# Design review: a minibinder against a DUF309 domain-containing protein

This site on a DUF309 domain-containing protein poses a problem of mixed chemistry. Aromatic and aliphatic side chains lie among acids, amides and a few basic residues, across both helices and loops. A binder has to cover the nonpolar patches while compensating the polar neighbors that it deprives of water.

Target sequence: MVSDLVDPSEYESLYLAGIQKFNECDYYESHEVWEELWTEYRGPSRKFYQGLIQAAVALYHFGNGNIRGARKLHGSVHGYLEPYGAYYLGLHLNQFLDAFDECLKEVAASTEDFPKIDLDPETLPEIHLDPPPPTTSSAANE

Starting design, a helical minibinder of 85 residues: PPPMSPSEEKRERWERQQAKQKKRKKKKYSVEEIKDFLRELKASGIGEDRFEMMVLHFIALINANNFDEEEIEEIERLIKELEAQ

Computed backbone of the complex, before any changes:
Amino acid sequence: MVSDLVDPSEYESLYLAGIQKFNECDYYESHEVWEELWTEYRGPSRKFYQGLIQAAVALYHFGNGNIRGARKLHGSVHGYLEPYGAYYLGLHLNQFLDAFDECLKEVAASTEDFPKIDLDPETLPEIHLDPPPPTTSSAANE
Amino acid sequence: PPPMSPSEEKRERWERQQAKQKKRKKKKYSVEEIKDFLRELKASGIGEDRFEMMVLHFIALINANNFDEEEIEEIERLIKELEAQ
């Protein structure tokens, strides 16, 4: 596992910028940044970025009270991310998906059309890459 | 700034972003305008994966337009029809 860590100098700048917005709970901007990366990307990480985009959009919907939209995207995120295994591009996906599922557990369990479920901000997932980006991350995020 | 626990910092970040999102919710579209946009998008010949991503962005706009459930179902039906083409 740890013997295959990525080189942190090789993280895409838009990948890091989207993570920064995600950790700021700015899910609208996070998905916009990652969508910019995704639009021209043709490599093996395309569906990984798509899964992260959909995670941000799911949390955006949840925060806005669109529980049905969040529920639909919760399942879709798993479909995109699980094939990448436990670790990919510095992200421990098992930990991320566990946190994502915990945040959305009432949403995922709901079957009603308009359930009354409030987002608990303390449960929001965060993305902390291992290895972390270089200590001059502000330059890497420009 | 005063010291905050990690959970207090996360709640403050989230609340700040919720206030910011409310400022972004200015446009109002009819169901028919939404449907026409989706039809034009599909007719433009974009690939299936880009259409899916645009639909995700569009779903984010639905809350801002205060559509009721039947209106959302109507839009979702059109999306399914367009995806089948």
């Amino acid at each position: 596992m740890v013997s295959d860590l990525v080189d942190p100098s090789e993280y895409e700048s838009l990948y890091l910028a989207g993570i920064q917005k995600f950790n700021e709970c700015d899910y609208y901007e996070s998905h916009e940044v990652w969508e910019e990366l995704w639009t021209e990307y043709r490599g093996p990480s395309r569906k990984f970025y798509q899964g992260l985009i959909q995670a941000a959009v799911a949390l955006y919907h949840f925060g806005n009270g669109n529980i049905r939209g969040a529920r639909k995207l919760h399942g879709s995120v798993h479909g995109y991310l699980e094939p990448y295994g436990a670790y990919y591009l510095g992200l421990h996906l098992n930990q991320f998906l566990d946190a994502f599922d915990e945040c959305l557990k009432e949403v995922a369990a709901s079957t009603e059309d308009f359930p009354k479920i409030d987002l608990d901000p303390e449960t929001l997932p965060e993305i902390h890459l291992d290895p972390p980006p270089p200590t001059t991350s502000s330059a890497a995020n420009e | 700034p005063p010291p905050m626990s990690p959970s207090e910092e996360k709640r403050e970040r989230w609340e700040r972003q919720q206030a910011k999102q409310k400022k972004r919710k200015k446009k109002k579209y009819s169901v028919e305008e939404i449907k026409d946009f989706l039809r034009e998008l599909k007719a433009s010949g974009i690939g299936e994966d880009r259409f899916e991503m645009m639909v995700l962005h569009f779903i984010a706009l639905i809350n801002a337009n205060n559509f009721d459930e039947e209106e959302i179902e109507e839009i979702e039906r059109l999306i399914k029809e367009l995806e089948a083409q």

All structures were computer models, and all effects on binding were predicted from them rather than measured. Every mutation was in the binder. Each mutant was built on the best design so far, called the template, and compared with it.

## Helix 1 and the target's Trp38 patch

The first mutant changed tryptophan 14 to leucine and isoleucine 59 to leucine, and was predicted to bind less tightly than the template. Trp14 had rested on target Cys25, Leu119, Pro121 and Leu124, and Ile59 on target His61. The mutant could not be placed reliably on the target. Leucine may have underfilled the broad patch beneath Trp14, but either mutation could have been responsible. Both were dropped.

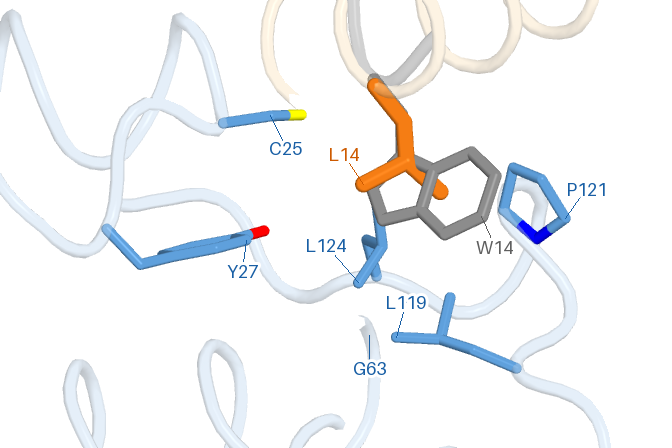
Tryptophan 14 to leucine near target Cys25, Leu119, Pro121 and Leu124, with the old side chain gray, the new one orange and target residues blue. In every panel, a dashed line is a polar contact in that particular model; the text follows the consensus of the predictions, so the two can differ.

Arginine 13 to phenylalanine with arginine 50 to glycine was roughly neutral for modelled affinity. Arg13 had hydrogen-bonded to the backbone of target Asn23, touched Glu24 and formed a salt bridge with Glu126, whereas Phe13 simply lay against Glu24 and Cys25. Gly50 gave up most of the contact with target Trp38. New hydrogen bonds from binder Ser7 and Gln21 may have offset these losses. Neither arginine seemed indispensable in this combination, and the template stayed.

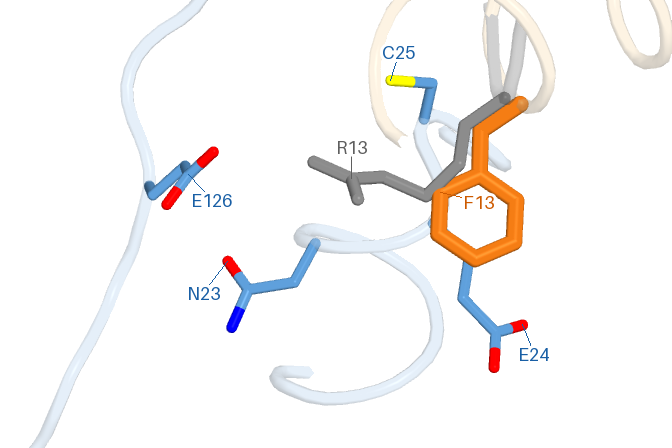
Arginine 13 to phenylalanine beside target Asn23, Glu24, Cys25 and Glu126.

Aspartate 49 to tyrosine with glutamate 69 to arginine reduced predicted binding. Asp49 had only grazed target Trp38 and Arg46, while Glu69 had leaned on target Phe114. No dependable pose emerged, so there were no new contacts to explain the result. Removing two acids made the binder more positive, which may have suited it poorly near target Arg46 and Arg68. The pair was discarded.

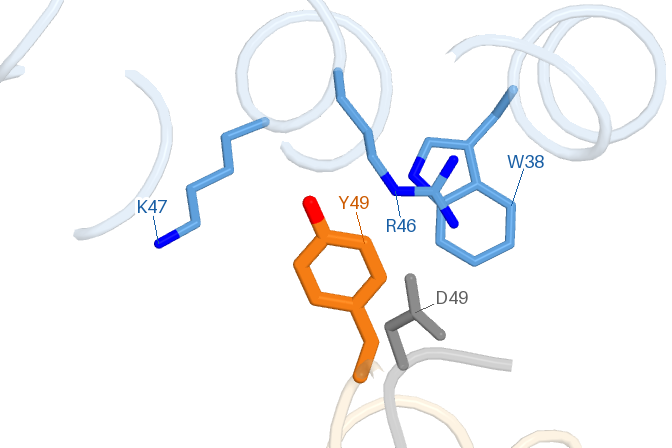
Aspartate 49 to tyrosine near target Trp38, Arg46 and Lys47, with the mutant laid onto the earlier design's pose.

According to the model, arginine 50 to methionine with methionine 53 to isoleucine probably impaired recognition of the target. Both original residues had touched target Trp38, and Met53 had also reached Gln50 and Ile53. Again the pose was uncertain. Position 50 had already accepted glycine, so suspicion fell on the stiffer, branched side chain at 53, though this pair could not settle the question. Neither was kept.

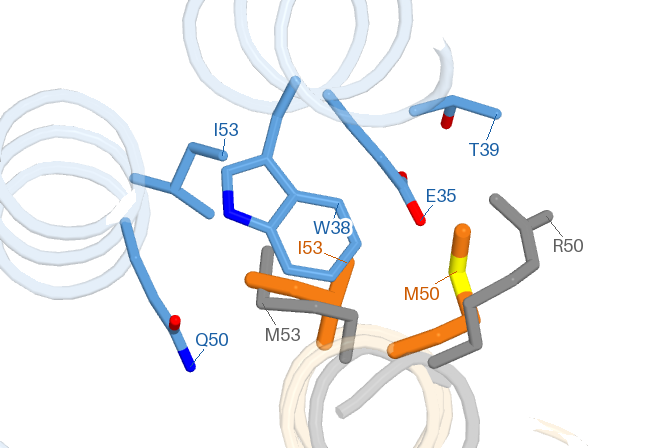
Methionine 53 to isoleucine and arginine 50 to methionine near target Glu35, Trp38, Gln50 and Ile53.

## Around the target's Phe114 and His61

The mutant with glutamate 69 to aspartate and glutamate 73 to lysine was expected to bind about as tightly as the template. Asp69 preserved the contact with target Phe114. Glu73 had scarcely reached target Arg68, while Lys73 lay on Phe114 and paired with Asp113. An exposed salt bridge often does little more than repay the cost of displacing water, which may explain why the template was not displaced.

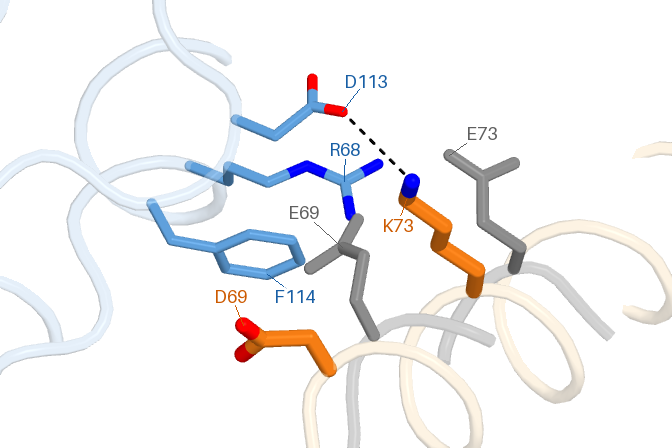
Glutamate 73 to lysine and glutamate 69 to aspartate near target Arg68, Asp113 and Phe114.

Serine 7 to aspartate with glutamate 73 to leucine enhanced computed affinity. Leu73 settled against target Phe114, and binder Ile72 joined it there, although Leu56 slipped off target Gln54. Asp7 kept serine's contact with target Glu122 but brought like charges together. Nonpolar cover for the phenyl ring was therefore the likelier source of the gain, though neither mutation was tested alone. Both entered the template.

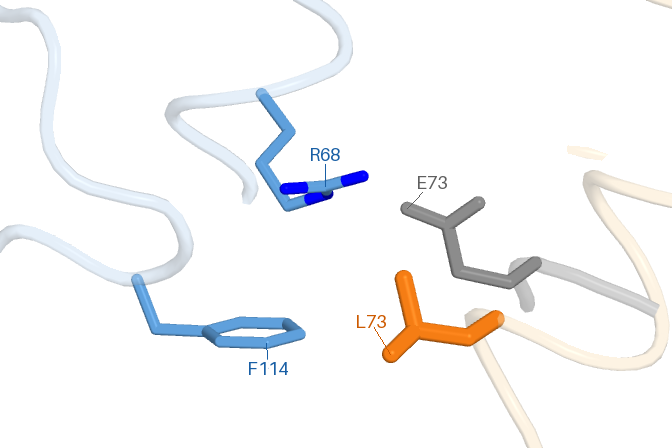
Glutamate 73 to leucine near target Arg68 and Phe114.

Isoleucine 59 to methionine boosted predicted binding and was carried forward. Met59 retained the contact with target His61 and extended to Gly69. Glycine leaves a shallow hollow on a helix surface, and the longer, unbranched methionine could plausibly reach into it where isoleucine could not.

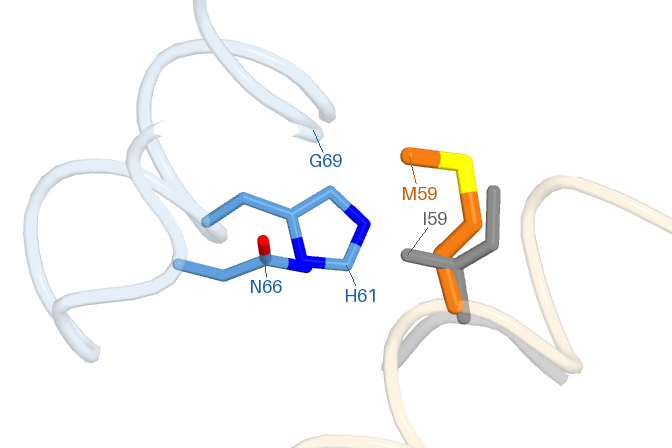
Isoleucine 59 to methionine near target His61, Asn66 and Gly69.

## Polar positions across the interface

In the model, arginine 13 to leucine with asparagine 65 to phenylalanine probably weakened recognition. Leu13 still touched target Glu24 but lost the hydrogen bond to Asn23 and the salt bridge to Glu126, which binder Lys10 took up. Position 65, in a loop, had no stable target contact with either side chain. Binder Arg50 and His57 also came away from target Trp38 and His31, respectively. The mutant was set aside.

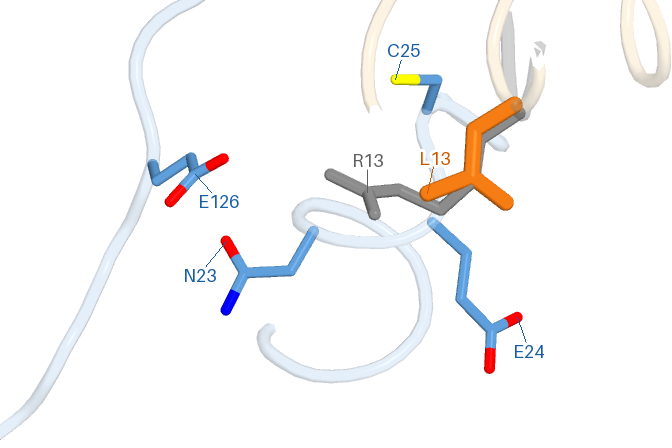
Arginine 13 to leucine beside target Asn23, Glu24, Cys25 and Glu126.

Taken alone, asparagine 65 to phenylalanine was also predicted to bind less tightly, so the previous loss could not simply be assigned to Leu13. Phe65 again found no lasting partner. Binder Arg50 left target Trp38, and Gln21 gained a hydrogen bond to target Asn64. These shifts explained little; perhaps asparagine suited the loop's shape better than an exposed ring. Asn65 stayed.

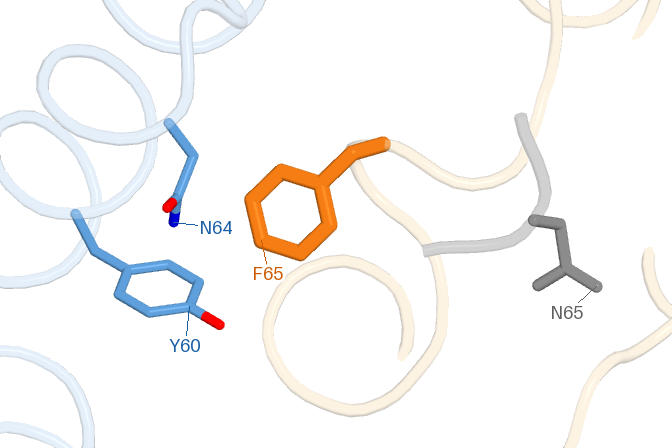
Asparagine 65 to phenylalanine near target Tyr60 and Asn64, with the old binder laid onto the new pose.

Arginine 13 to glutamine with glutamate 52 to isoleucine lowered modelled affinity and was rejected. Gln13 only brushed the target around Glu24, and Ile52 could not replace Glu52's hydrogen bonds to target Gln54 and Tyr80. Binder Asp49 also lost its contact with target Trp38 and its salt bridge to Arg46, a residue now crowded by binder Arg50's like charge. Polar pairing had suffered at both sites, so neither could be singled out.

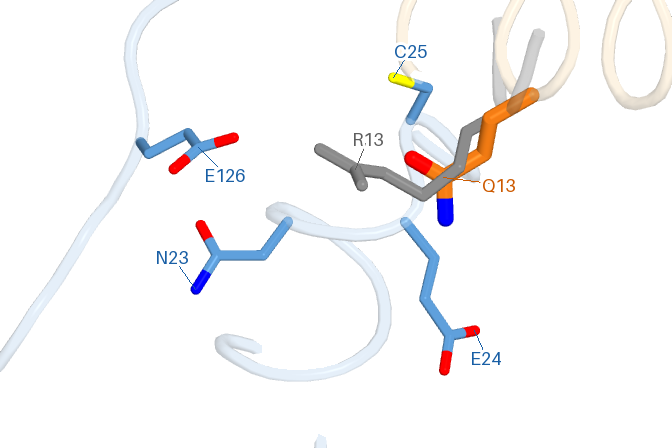
Arginine 13 to glutamine beside target Asn23, Glu24, Cys25 and Glu126.

Glutamate 9 to arginine did not appreciably alter predicted binding. Neither side chain engaged the target consistently, which presumably made this helix 1 position indifferent to a charge reversal. The template retained Glu9.

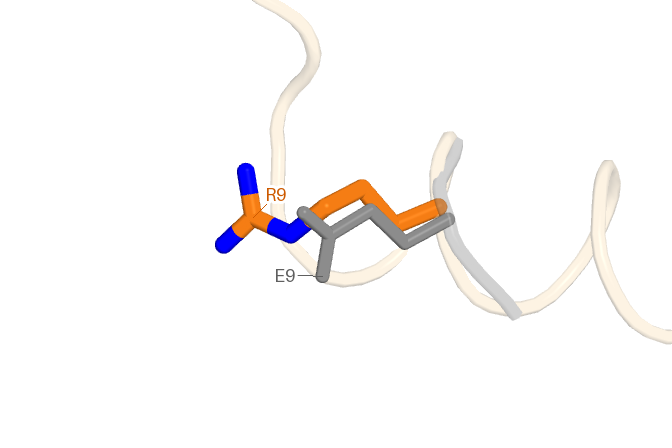
Glutamate 9 to arginine, with no target residue close enough to be drawn.

According to the model, histidine 57 to tyrosine with glutamate 76 to tryptophan severely impaired recognition. His57 had touched target His31 and hydrogen-bonded to Glu35, while Tyr57 merely leaned on Glu35. Trp76 spread over target Arg68, Gly69 and Lys72 but sacrificed the salt bridge to Arg68. Binder Ile72 lost target Phe114, and Asp49 lost target Trp38 and Arg46. Added aromatic surface apparently could not replace specific polar partners, and both mutations were dropped.

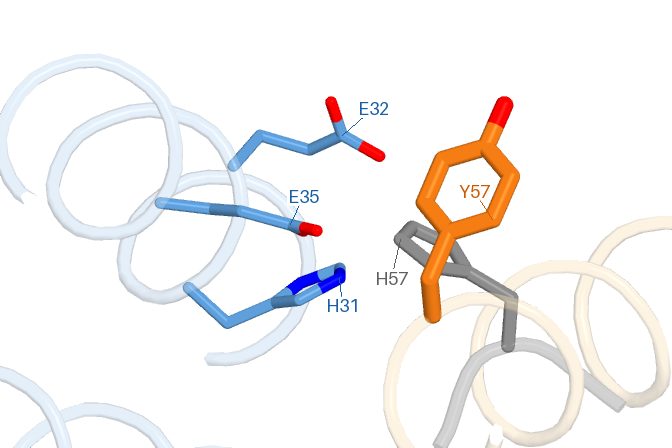
Histidine 57 to tyrosine near target His31, Glu32 and Glu35.

The mutant with glutamate 52 to glutamine and asparagine 63 to glutamate was expected to bind less tightly and was not adopted. Asn63 had rested on target Asn64 and Asn66, and Glu63 hydrogen-bonded to both and to His61. Gln52, however, lost the bonds to target Gln54 and Tyr80, while binder Asp49 shifted from target Trp38 and Arg46 toward Lys47, Gln50 and Tyr80. Both replacements of Glu52 had broken the same bonds, suggesting that its carboxylate mattered, though neither was isolated.

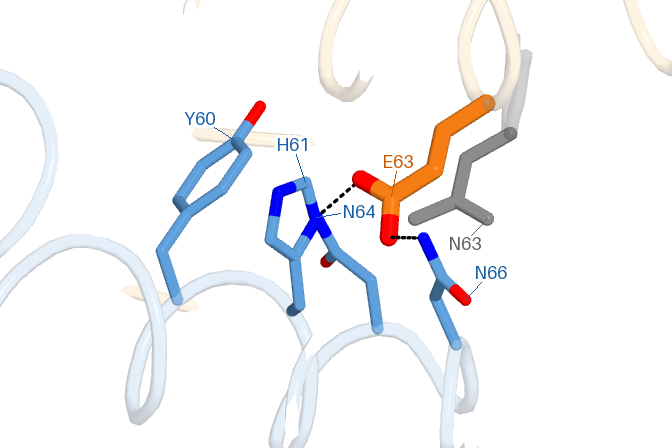
Asparagine 63 to glutamate near target Tyr60, His61, Asn64 and Asn66.

Arginine 11 to valine with glutamine 17 to lysine sharply reduced computed affinity. Val11 touched target Pro121 and Glu122 but forfeited arginine's salt bridges to Asp120 and Glu122. Lys17 kept glutamine's contacts with target Cys25 and Asp26 and added a salt bridge to Asp26. The likelier cost was leaving that acidic stretch without Arg11. Neither mutation was retained.

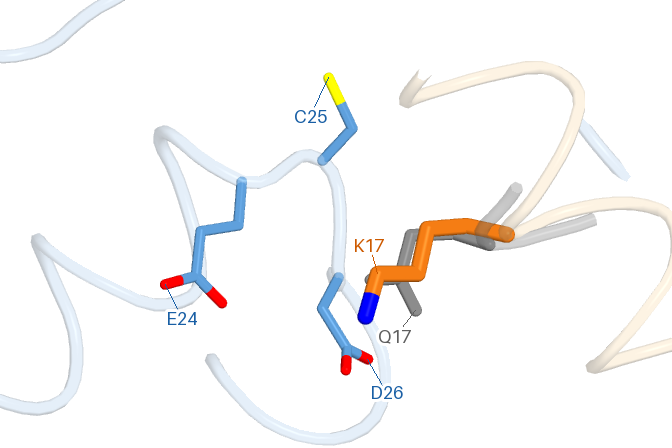
Glutamine 17 to lysine beside target Glu24, Cys25 and Asp26.

## Side-chain shape along helices 1, 3 and 4

Leucine 56 to histidine with leucine 61 to asparagine boosted predicted binding. His56 kept leucine's contacts with target Gln54 and Leu73 but gave up Val57. Leu61 had lacked a steady partner, whereas Asn61 lay against target Tyr28 and hydrogen-bonded to it. Among other shifts, binder Lys10 paired with target Glu126 and Arg24 bonded to target Tyr60. Polar side chains plausibly suited this partly polar face, though their shares of the gain were unknown. Both joined the template.

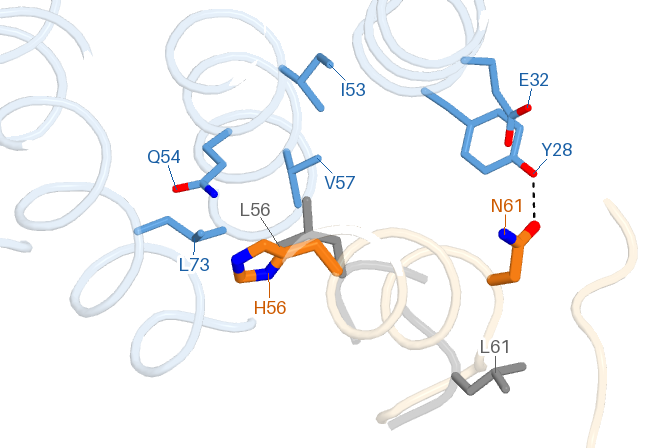
Leucine 56 to histidine and leucine 61 to asparagine near target Tyr28, Gln54, Val57 and Leu73.

In the model, leucine 73 to valine probably impaired recognition. Val73 still touched target Phe114, but binder Met53 lost its contact with target Gln54. Valine is shorter and less comfortable in a helix, so it may have covered the ring less fully or unsettled helix 4. Leu73 stayed.

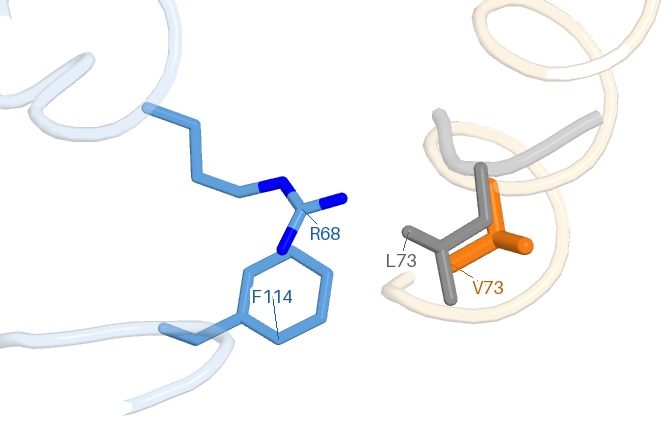
Leucine 73 to valine near target Arg68 and Phe114.

The mutant with tryptophan 14 to phenylalanine and isoleucine 46 to leucine was predicted to bind more tightly and became the template. Phe14 held tryptophan's contacts with target Cys25, Leu119, Pro121 and Leu124 and added Gly63, which binder Gln18 now reached too. Loop position 46 had no stable target contact before or after. The smaller ring may have let helix 1 sit closer, although an indirect effect of Leu46 remained possible.

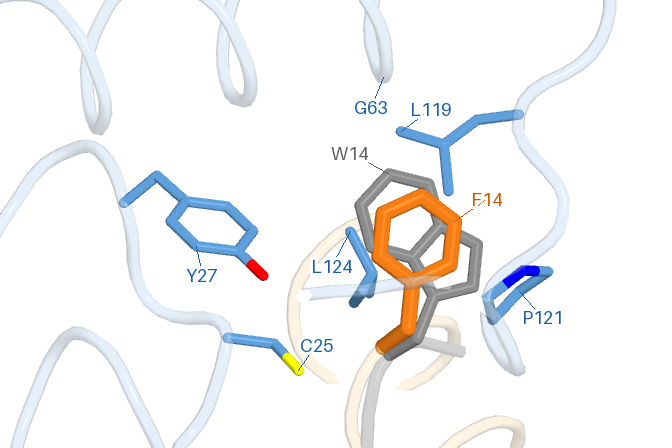
Tryptophan 14 to phenylalanine among target Cys25, Gly63, Leu119, Pro121 and Leu124.

Arginine 13 to tyrosine with glutamine 21 to arginine greatly reduced modelled affinity and was discarded. Tyr13 stayed on target Glu24 and Cys25 but lost the bonds to Asn23 and Glu126. Arg21 kept the contact with target Tyr60 and added a hydrogen bond to Asn64, while binder Ala60 lost its backbone bond to Tyr60. Since a ring at 13 had been tolerated earlier, disturbance around target Tyr60 may have contributed.

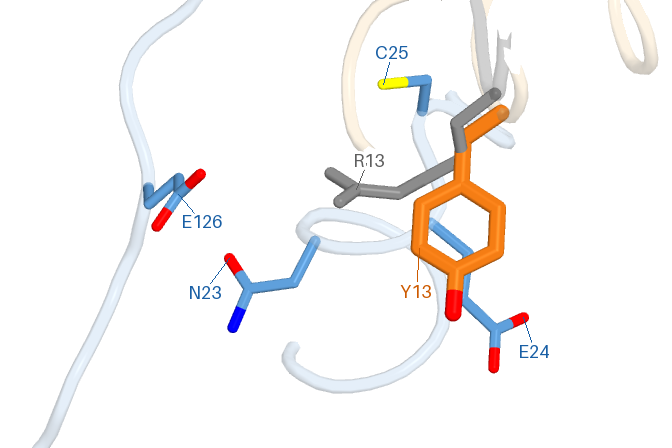
Arginine 13 to tyrosine beside target Asn23, Glu24, Cys25 and Glu126.

Methionine 53 to isoleucine, this time alone, reduced predicted binding. Ile53 kept methionine's contacts with target Trp38, Gln50, Ile53 and Gln54 and added Glu35, while binder Asp49 gained hydrogen bonds to target Gln50 and Tyr80. The contacts did not account for the loss. A branched side chain may have fitted less comfortably than flexible methionine, consistent with the earlier pair. Met53 stayed.

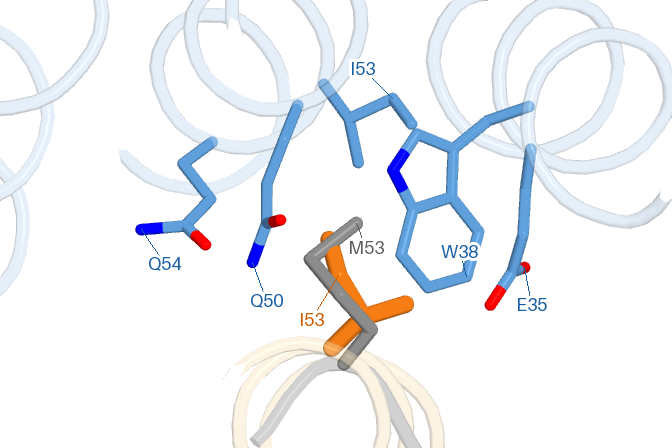
Methionine 53 to isoleucine among target Glu35, Trp38, Gln50, Ile53 and Gln54.

## The assembled interface

The best design carried Asp7, Phe14, Leu46, His56, Met59, Asn61 and Leu73. It was predicted to bind far better than the starting design, with a confidently modelled interface.

Final design: PPPMSPDEEKRERFERQQAKQKKRKKKKYSVEEIKDFLRELKASGLGEDRFEMMVHHFMANINANNFDEEEILEIERLIKELEAQ

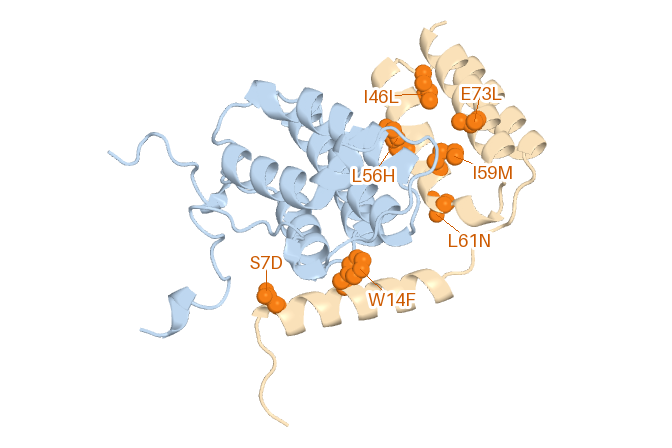
The whole final complex, with the target pale blue, the binder pale orange and the side chains that differ from the start as orange spheres.

## What the predictions favor

The predictions favored well-fitted nonpolar side chains on separate patches: binder Phe14 over target Cys25, Leu119, Pro121 and Leu124, binder Met53 beside target Trp38, and binder Leu73 with Ile72 on target Phe114. Single mutations supported methionine at 53 and leucine at 73. They also supported methionine at 59, although it was not among the final model's contacts.

Around these patches, the models favored complementary polar groups. Binder Lys10, Arg11, Arg13 and Lys20 met target Asp26, Asp120, Glu122 and Glu126. Binder Glu52 bonded to target Gln54 and Tyr80, His57 to target Glu32 and Glu35, Asn61 to target Tyr28, and Glu76 to target Arg68, while His56 lay on target Gln54 and Leu73. Evidence for these came from paired mutations or modelled contacts alone, so individual contributions remained uncertain.

The predictions argued against beta-branched residues at binder positions 53, 59 and 73, and against phenylalanine at loop position 65. More tentatively, they disfavored removing the charge from Arg11 or Glu52 and placing large aromatics at 57 and 76 together. Extra contacts alone were a poor guide, since several mutants gained them and still lost predicted affinity.